# Minibinder design against a catechol 2,3-dioxygenase-like enzyme

The target is a catechol 2,3-dioxygenase-like lactoylglutathione lyase family enzyme from Actinomycetes.

Target sequence: MNPQPRFTLAATTLDAPDAHELAQFYQGLLGWPMRKVEPGWVEIAPPDGSPGLSFQTEPLFARPRWPSTRSEQQMMMHLDIEVNDLSSAVEHALALGATVADFQPQDDVRVLFDPAGHPFCLFVRTGPSA

Starting minibinder: NRREEVERLRREIREALAAGDPERALALLVELFRAAPQPPWLTLKFSQFYERYMREIAEGADEEESREDIAELLALFEAAQAEAERRERRQ

Predicted starting complex, target first:
């Protein structure tokens, strides 16, 4: 019998003008240690072995448009990060260099941008019956 | 109750769109998201749409495209609500 192939997600990779600077933001945000630091490439991951984030320097990187127009490149990926206290988490992200979107439709989700302009969400779960 | 409020808001949004009033439709859509909070992916889509709409209005953009975008966002809301209701019935 042939075993089925096994797949393990190693990381999600984000491009940036400077991989090290963006990695420092997410290291401060998530508290994950750096696993590898090379010129133009940084890896961070949780200590428990779960998949992490990787950062790649892209000299042609351009800050993503927000909002994008109908004819521009649309957002393809973003991070959703669950937190235990939304207002404290947002303050922490801002202190590290994040910015917030101008319009926030809901109180239990916040749309932010990392220092390179990648959009991401911080959110709280409202409970099992909510 | 919340289900009745959600149904009323959805109906009023469609009426505002049919009446050619996207500004009113957008204001009602804001109320709809407050009445029935949505997961982060849909919240993020609405956040960007709102900012695009406000920029386009300031630049004199065609309101027909704005009405189409509002209708699409309403349809995504409706699909998410229908899926949530199906999950509750299966429990």
């Amino acid at each position: 019998m042939n075993p089925q192939p096994r797949f393990t997600l190693a990381a999600t990779t984000l491009d940036a003008p400077d991989a090290h600077e963006l990695a420092q933001f997410y290291q401060g945000l998530l508290g994950w240690p750096m696993r590898k630091v090379e010129p133009g490439w940084v890896e961070i991951a949780p200590p428990d072995g779960s998949p992490g984030l990787s950062f790649q320097t892209e000299p042609l990187f351009a800050r993503p448009r927000w909002p994008s127009t109908r004819s521009e490149q649309q957002m393809m990926m973003h991070l959703d990060i669950e937190v235990n206290d939304l207002s404290s988490a947002v303050e922490h992200a801002l202190a590290l260099g994040a910015t917030v979107a101008d319009f926030q439709p809901q109180d239990d989700v916040r749309v932010l941008f990392d220092p390179a302009g990648h959009p991401f969400c911080l959110f709280v779960r409202t409970g099992p019956s909510a | 109750n919340r289900r009745e409020e959600v149904e009323r808001l959805r109906r009023e949004i469609r009426e505002a769109l049919a009446a050619g009033d996207p500004e009113r439709a957008l204001a009602l859509l804001v109320e709809l998201f407050r009445a029935a909070p949505q997961p982060p992916w849909l919240t993020l889509k609405f956040s960007q749409f709102y900012e695009r709409y406000m920029r386009e209005i300031a630049e004199g953009a065609d309101e027909e495209e704005s009405r189409e975008d509002i209708a699409e966002l309403l349809a995504l809301f409706e699909a998410a609500q229908a899926e949530a209701e199906r999950r509750e019935r299966r429990q």

All structures and binding outcomes here are computed predictions, not measurements.

## Around the target's F103 and P105, and binder helix 4

The first candidate is W41S/F46Y, in binder helix 3, where W41 grazes the target's H78 and F46 rests against the target's F103 and P105. Predicted binding is far weaker than for the starting design. Binder S41 makes no lasting contact, and Y46 keeps target P105 but loses F103. Either edit could be responsible.

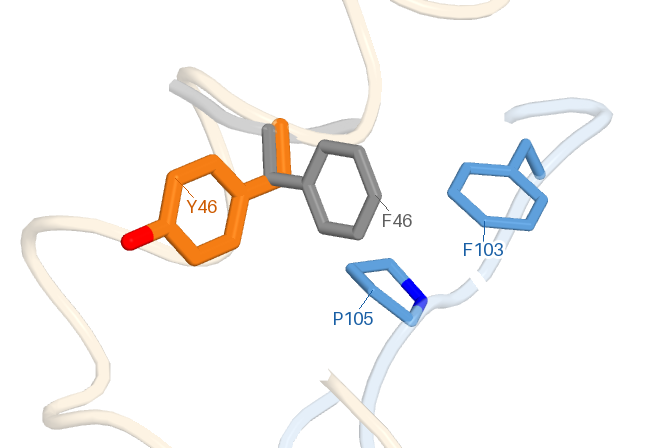
F46Y beside target F103 and P105, with the old side chain in gray, the new one in orange and target residues in blue. Dashes in these pictures mark polar contacts in a single prediction; the description keeps to bonds found in a majority of the models.

S66I replaces a serine in binder helix 4 that has no stable contact with the target. Computed binding is essentially unchanged. The isoleucine does not engage the target either, which probably explains the tie, and the edit is not kept.

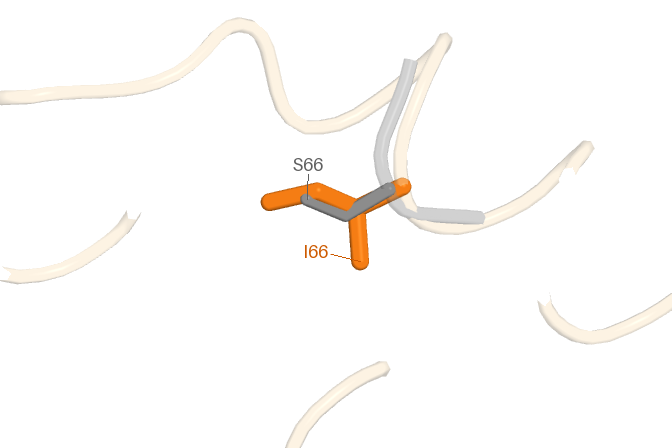
S66I, with no target residue close enough to draw.

F46Y alone adds a hydroxyl to the binder ring that lies against target F103 and P105. This candidate ranks far lower than the starting design. It cannot be placed reliably on the target, so this edit is enough to do the damage without W41S. A plausible reason is that these nonpolar surroundings offer the hydroxyl neither room nor a hydrogen-bond partner.

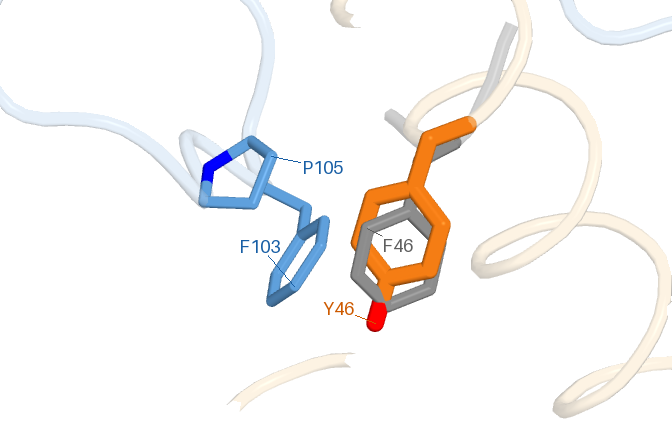
F46Y with target F103 and P105.

V30Y/E51L changes two binder residues near target F103. V30, in helix 2, touches that residue, while E51, in helix 3, hydrogen-bonds to target W66 and the backbone of D102 and F103. Computed binding goes down sharply, and no dependable binding mode emerges. Leucine cannot make the glutamate's hydrogen bonds, and tyrosine may crowd the space valine fills, but the two effects cannot be separated.

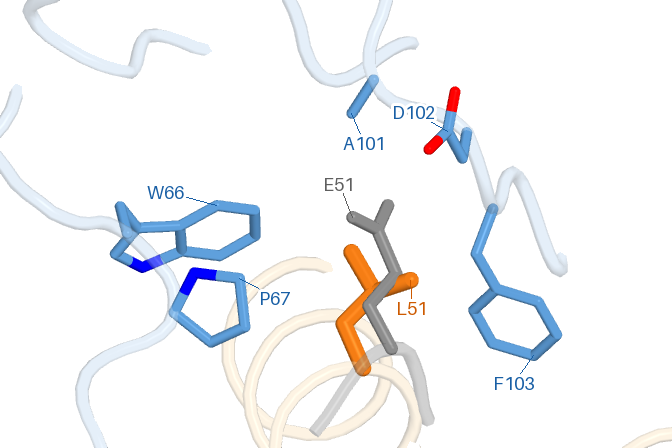
E51L among target W66, P67, A101, D102 and F103.

## The pocket beside the target's W66

L44Y/R55F alters binder helix 3. L44 sits in a pocket of target W66, M75, H78, V111 and C121, and binder R55 lies near the like-charged target R65. The candidate underperforms the starting design in silico by a wide margin. Binder Y44 hydrogen-bonds to target W66 and reaches P119 but loses M75, while binder F55 meets target T69. The binder's P40, S47 and Q48 also lose contacts, suggesting that the larger ring shifts the helix, although R55F may share the blame.

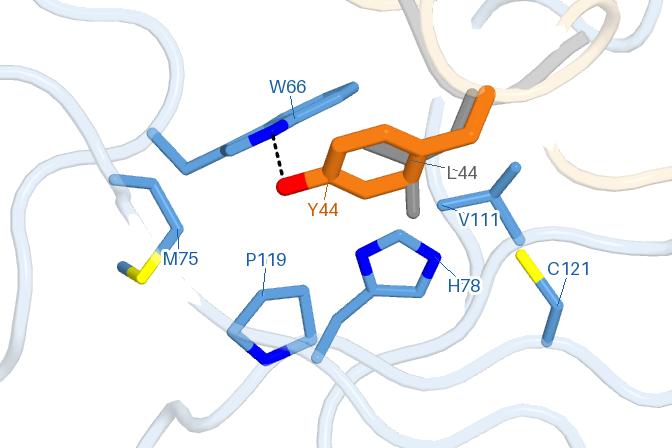
L44Y among target W66, M75, H78, V111, P119 and C121.

L44S puts a small polar side chain in place of the same pocket-filling leucine. It is predicted to bind far more weakly, and its position on the target becomes uncertain. Serine probably leaves the largely hydrophobic pocket unfilled. Together with the tyrosine variant, this suggests a preference for a nonpolar side chain of about leucine's size.

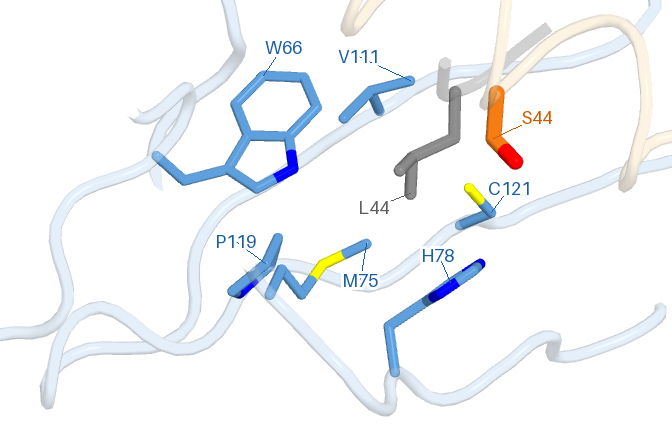
L44S with target W66, M75, H78, V111, P119 and C121.

## The target loop from R65 to R70

Q48R replaces a glutamine in binder helix 3 that lies against target W66 and P67 and hydrogen-bonds to both the backbone and side chain of target S68. Predicted binding is much weaker than for the starting design. Binder R48 touches target W66 and M75 but makes no hydrogen bond to S68. The likely cost is the loss of those bonds, perhaps compounded by extra positive charge near an arginine-bearing loop.

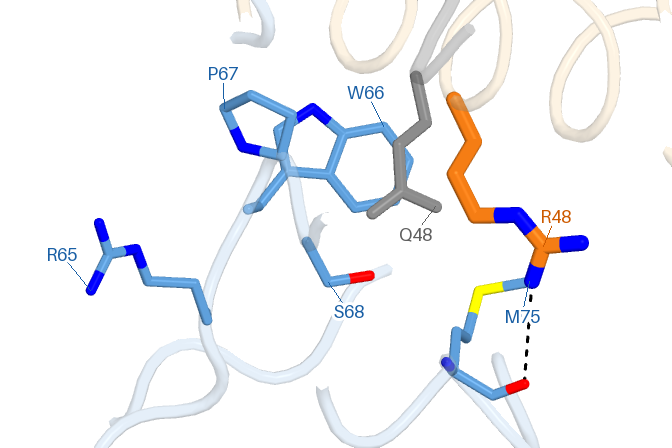
Q48R with target R65, W66, P67, S68 and M75.

Q48D swaps that same partner of target S68 for a shorter, acidic residue. The candidate ranks about level with the starting design and is not kept. Binder D48 preserves the hydrogen bonds to target S68 and the contact with W66. Aspartate and glutamine both offer an acceptor oxygen that arginine's side chain lacks, which may be what this position needs.

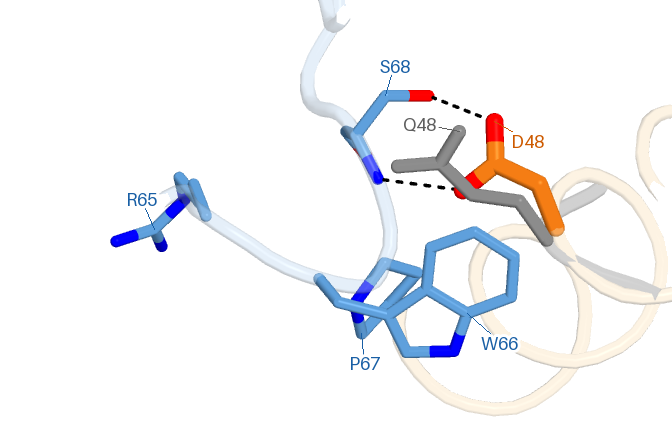
Q48D with target R65, W66, P67 and S68.

R55L removes the binder's positive charge next to target R65. Computed binding goes down. Binder L55 settles against target P67 and T69, but binder Q48 loses its hold on target P67 and S68. The new contacts appear to rearrange this edge of the interface, at a cost greater than any relief from charge repulsion.

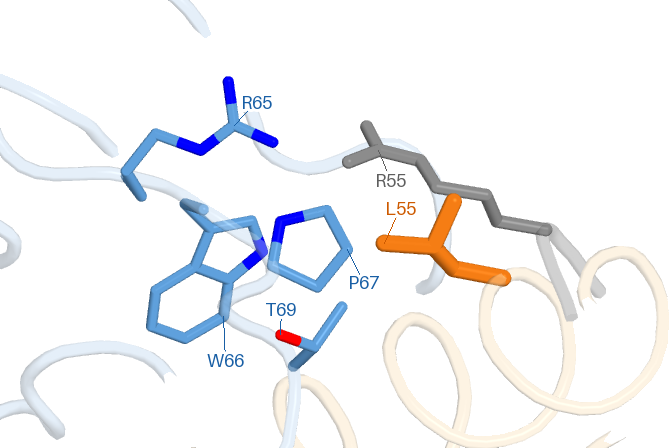
R55L near target R65, W66, P67 and T69.

## Around the target's P105 and Q106, and the binder's periphery

In T43V/R67A, the threonine of binder helix 3 touches target P105, Q106 and V109 and hydrogen-bonds to Q106, while the helix 4 arginine has no lasting target contact. The candidate is predicted to bind more tightly and becomes the best design so far, so both edits are carried forward. Binder V43 keeps the same neighbours without the hydrogen bond, and A67 stays off the target. Valine has nearly threonine's shape and may better suit this mostly nonpolar patch, while alanine may steady its helix. Neither edit is tested alone, so the gain belongs to the pair.

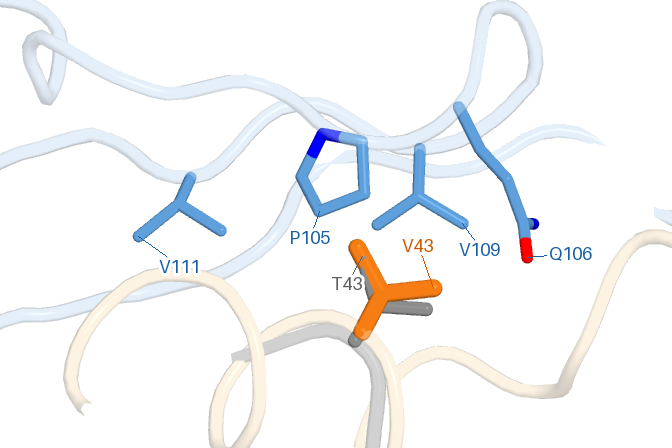
T43V with target P105, Q106, V109 and V111.

R10Q/Q38M changes a helix 1 arginine with no regular target contact and a binder loop glutamine whose backbone hydrogen-bonds to target Q106. Predicted binding is about the same as for the best design so far, and the edits are dropped. Binder Q10 remains out of contact and M38 keeps the bond, as expected of an interaction made by the main chain.

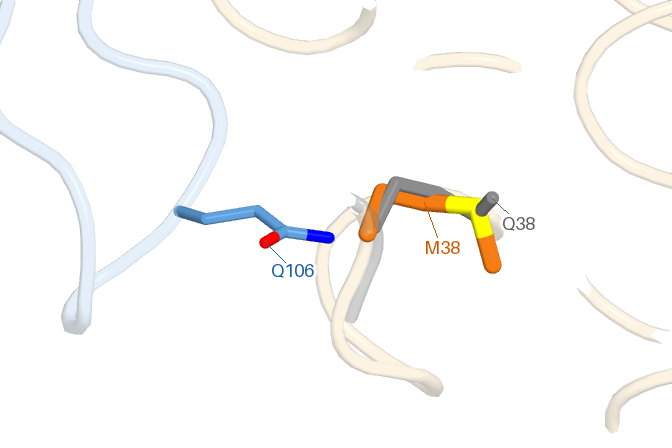
Q38M beside target Q106.

S66I is now made on the T43V/R67A design, where the binder's serine only brushes target R70. The ranking hardly moves, and the serine stays. Isoleucine forms no stable contact, and so faint an interaction was probably worth little.

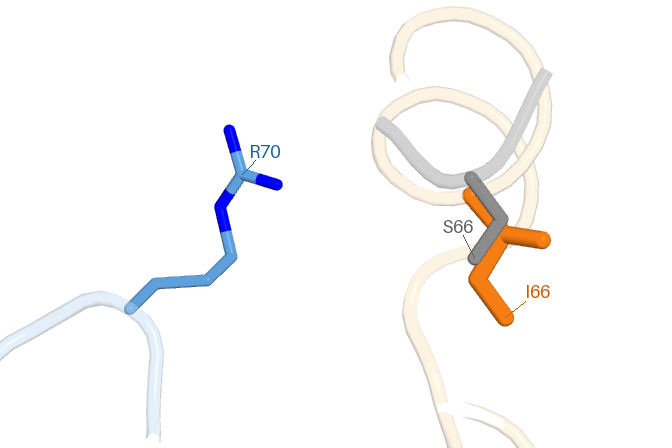
S66I near target R70.

F33M replaces a ring in binder helix 2 that leans on target P105. This candidate ranks lower than the best design so far. Binder M33 only skims target P105 and Q106, and binder S47 loses its own contact with that proline. A flat aromatic ring probably covers the proline better than a flexible methionine does.

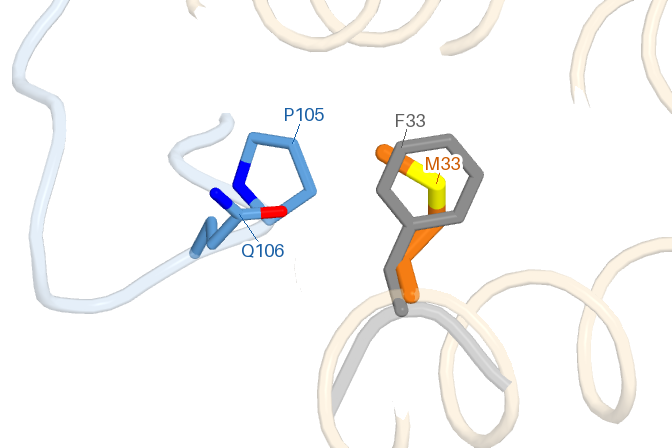
F33M with target P105 and Q106.

## The start of binder helix 3 and the target's strands

P40Y replaces the binder proline nestled against target V109, C121 and F123. Predicted binding is far weaker than for the best design so far. Binder Y40 reaches target D80 but loses C121, and further along the helix binder Q48 lets go of target P67 and S68. A new salt bridge from binder R55 to target E72 does not compensate. The bulky ring seems to change how the whole helix sits.

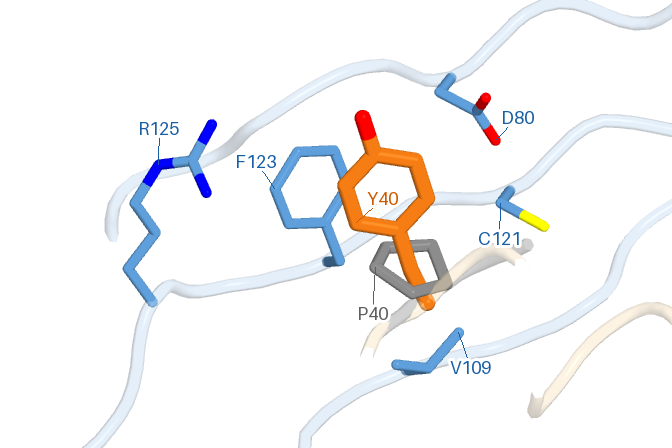
P40Y among target D80, V109, C121, F123 and R125.

W41S/F46Y is applied to the best design so far, in which binder W41 has no persistent target contact and F46 still lies against target F103 and P105. Computed binding goes down steeply. Binder Y46 keeps both neighbours this time, and S41 grazes target H78 and D80. Binder S47 loses target P105, and the salt bridge from binder E56 to target R70 gives way to one from binder E72. These shifts do not clearly explain so large a drop, but it agrees with the result for F46Y alone.

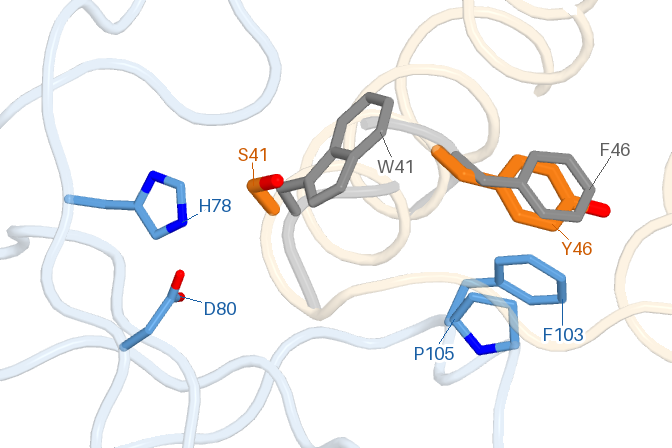
W41S/F46Y with target H78, D80, F103 and P105.

## Binder helix 4 and the target's R70

E63P replaces a glutamate in binder helix 4 that does not steadily touch the target. The candidate outperforms the best design so far in silico, and the edit is carried forward. Binder P63 makes no lasting contact either, but target R70 now hydrogen-bonds to binder S66 and gives up its salt bridge with binder E65. The benefit is presumably indirect, perhaps because proline restricts the local backbone and adjusts the helix.

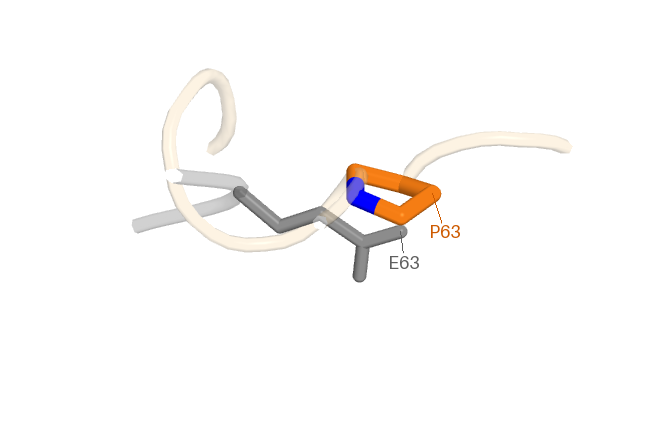
E63P, with no target residue near enough to show.

S66I on this updated design replaces a binder serine that now hydrogen-bonds to target R70. It is predicted to bind more weakly and is not kept. Binder I66 has no stable contact, and the salt bridge between binder E56 and target R70 also disappears. The edit was neutral when the serine had little or no contact, so its cost here probably comes from disrupting the polar network around that arginine.

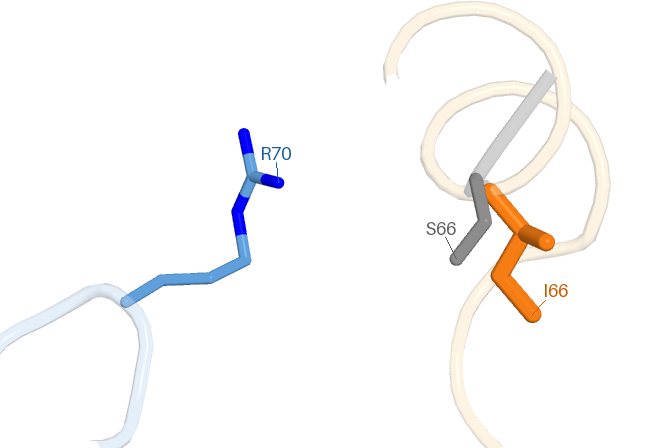
S66I beside target R70.

## The whole interface

The best design overall is T43V/R67A/E63P. Its predicted binding is far stronger than that of the starting design, and its interface is modelled with confidence.

Final sequence: NRREEVERLRREIREALAAGDPERALALLVELFRAAPQPPWLVLKFSQFYERYMREIAEGADPEESAEDIAELLALFEAAQAEAERRERRQ

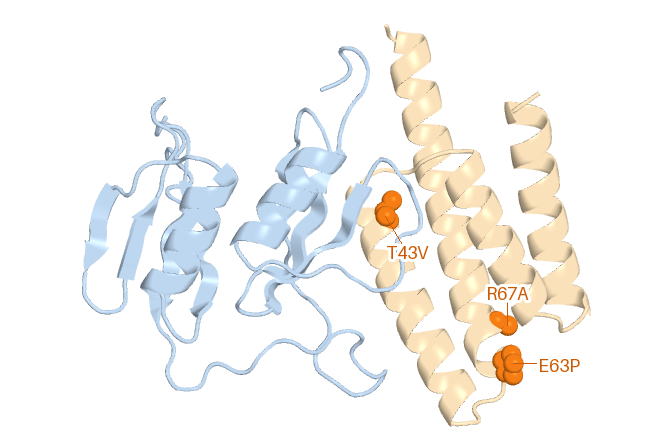
The final complex, with the target in pale blue, the binder in pale orange and the T43V/R67A/E63P side chains as orange spheres.

The predictions favor a closely fitted nonpolar face on binder helix 3: a compact P40 against the target's strands, L44 in the pocket beside target W66, and F46 against target F103 and P105, supported by an aromatic F33 from helix 2. Binder V43 is favored in combination with A67, and P63 helps without direct contact.

Around that core, the favored designs keep polar partners for the target's loops. Binder position 48 takes glutamine or aspartate to hydrogen-bond with target S68, binder E51 meets target W66 and the D102 and F103 backbone, and binder E56, S66 and D69 surround target R70.

The predictions argue against tyrosine at binder positions 40 and 46, and less certainly at 30 and 44, where it was tried only alongside another edit. They also disfavor serine at 44, arginine at 48, methionine at 33, leucine at 55, and isoleucine at 66 once the serine there holds target R70.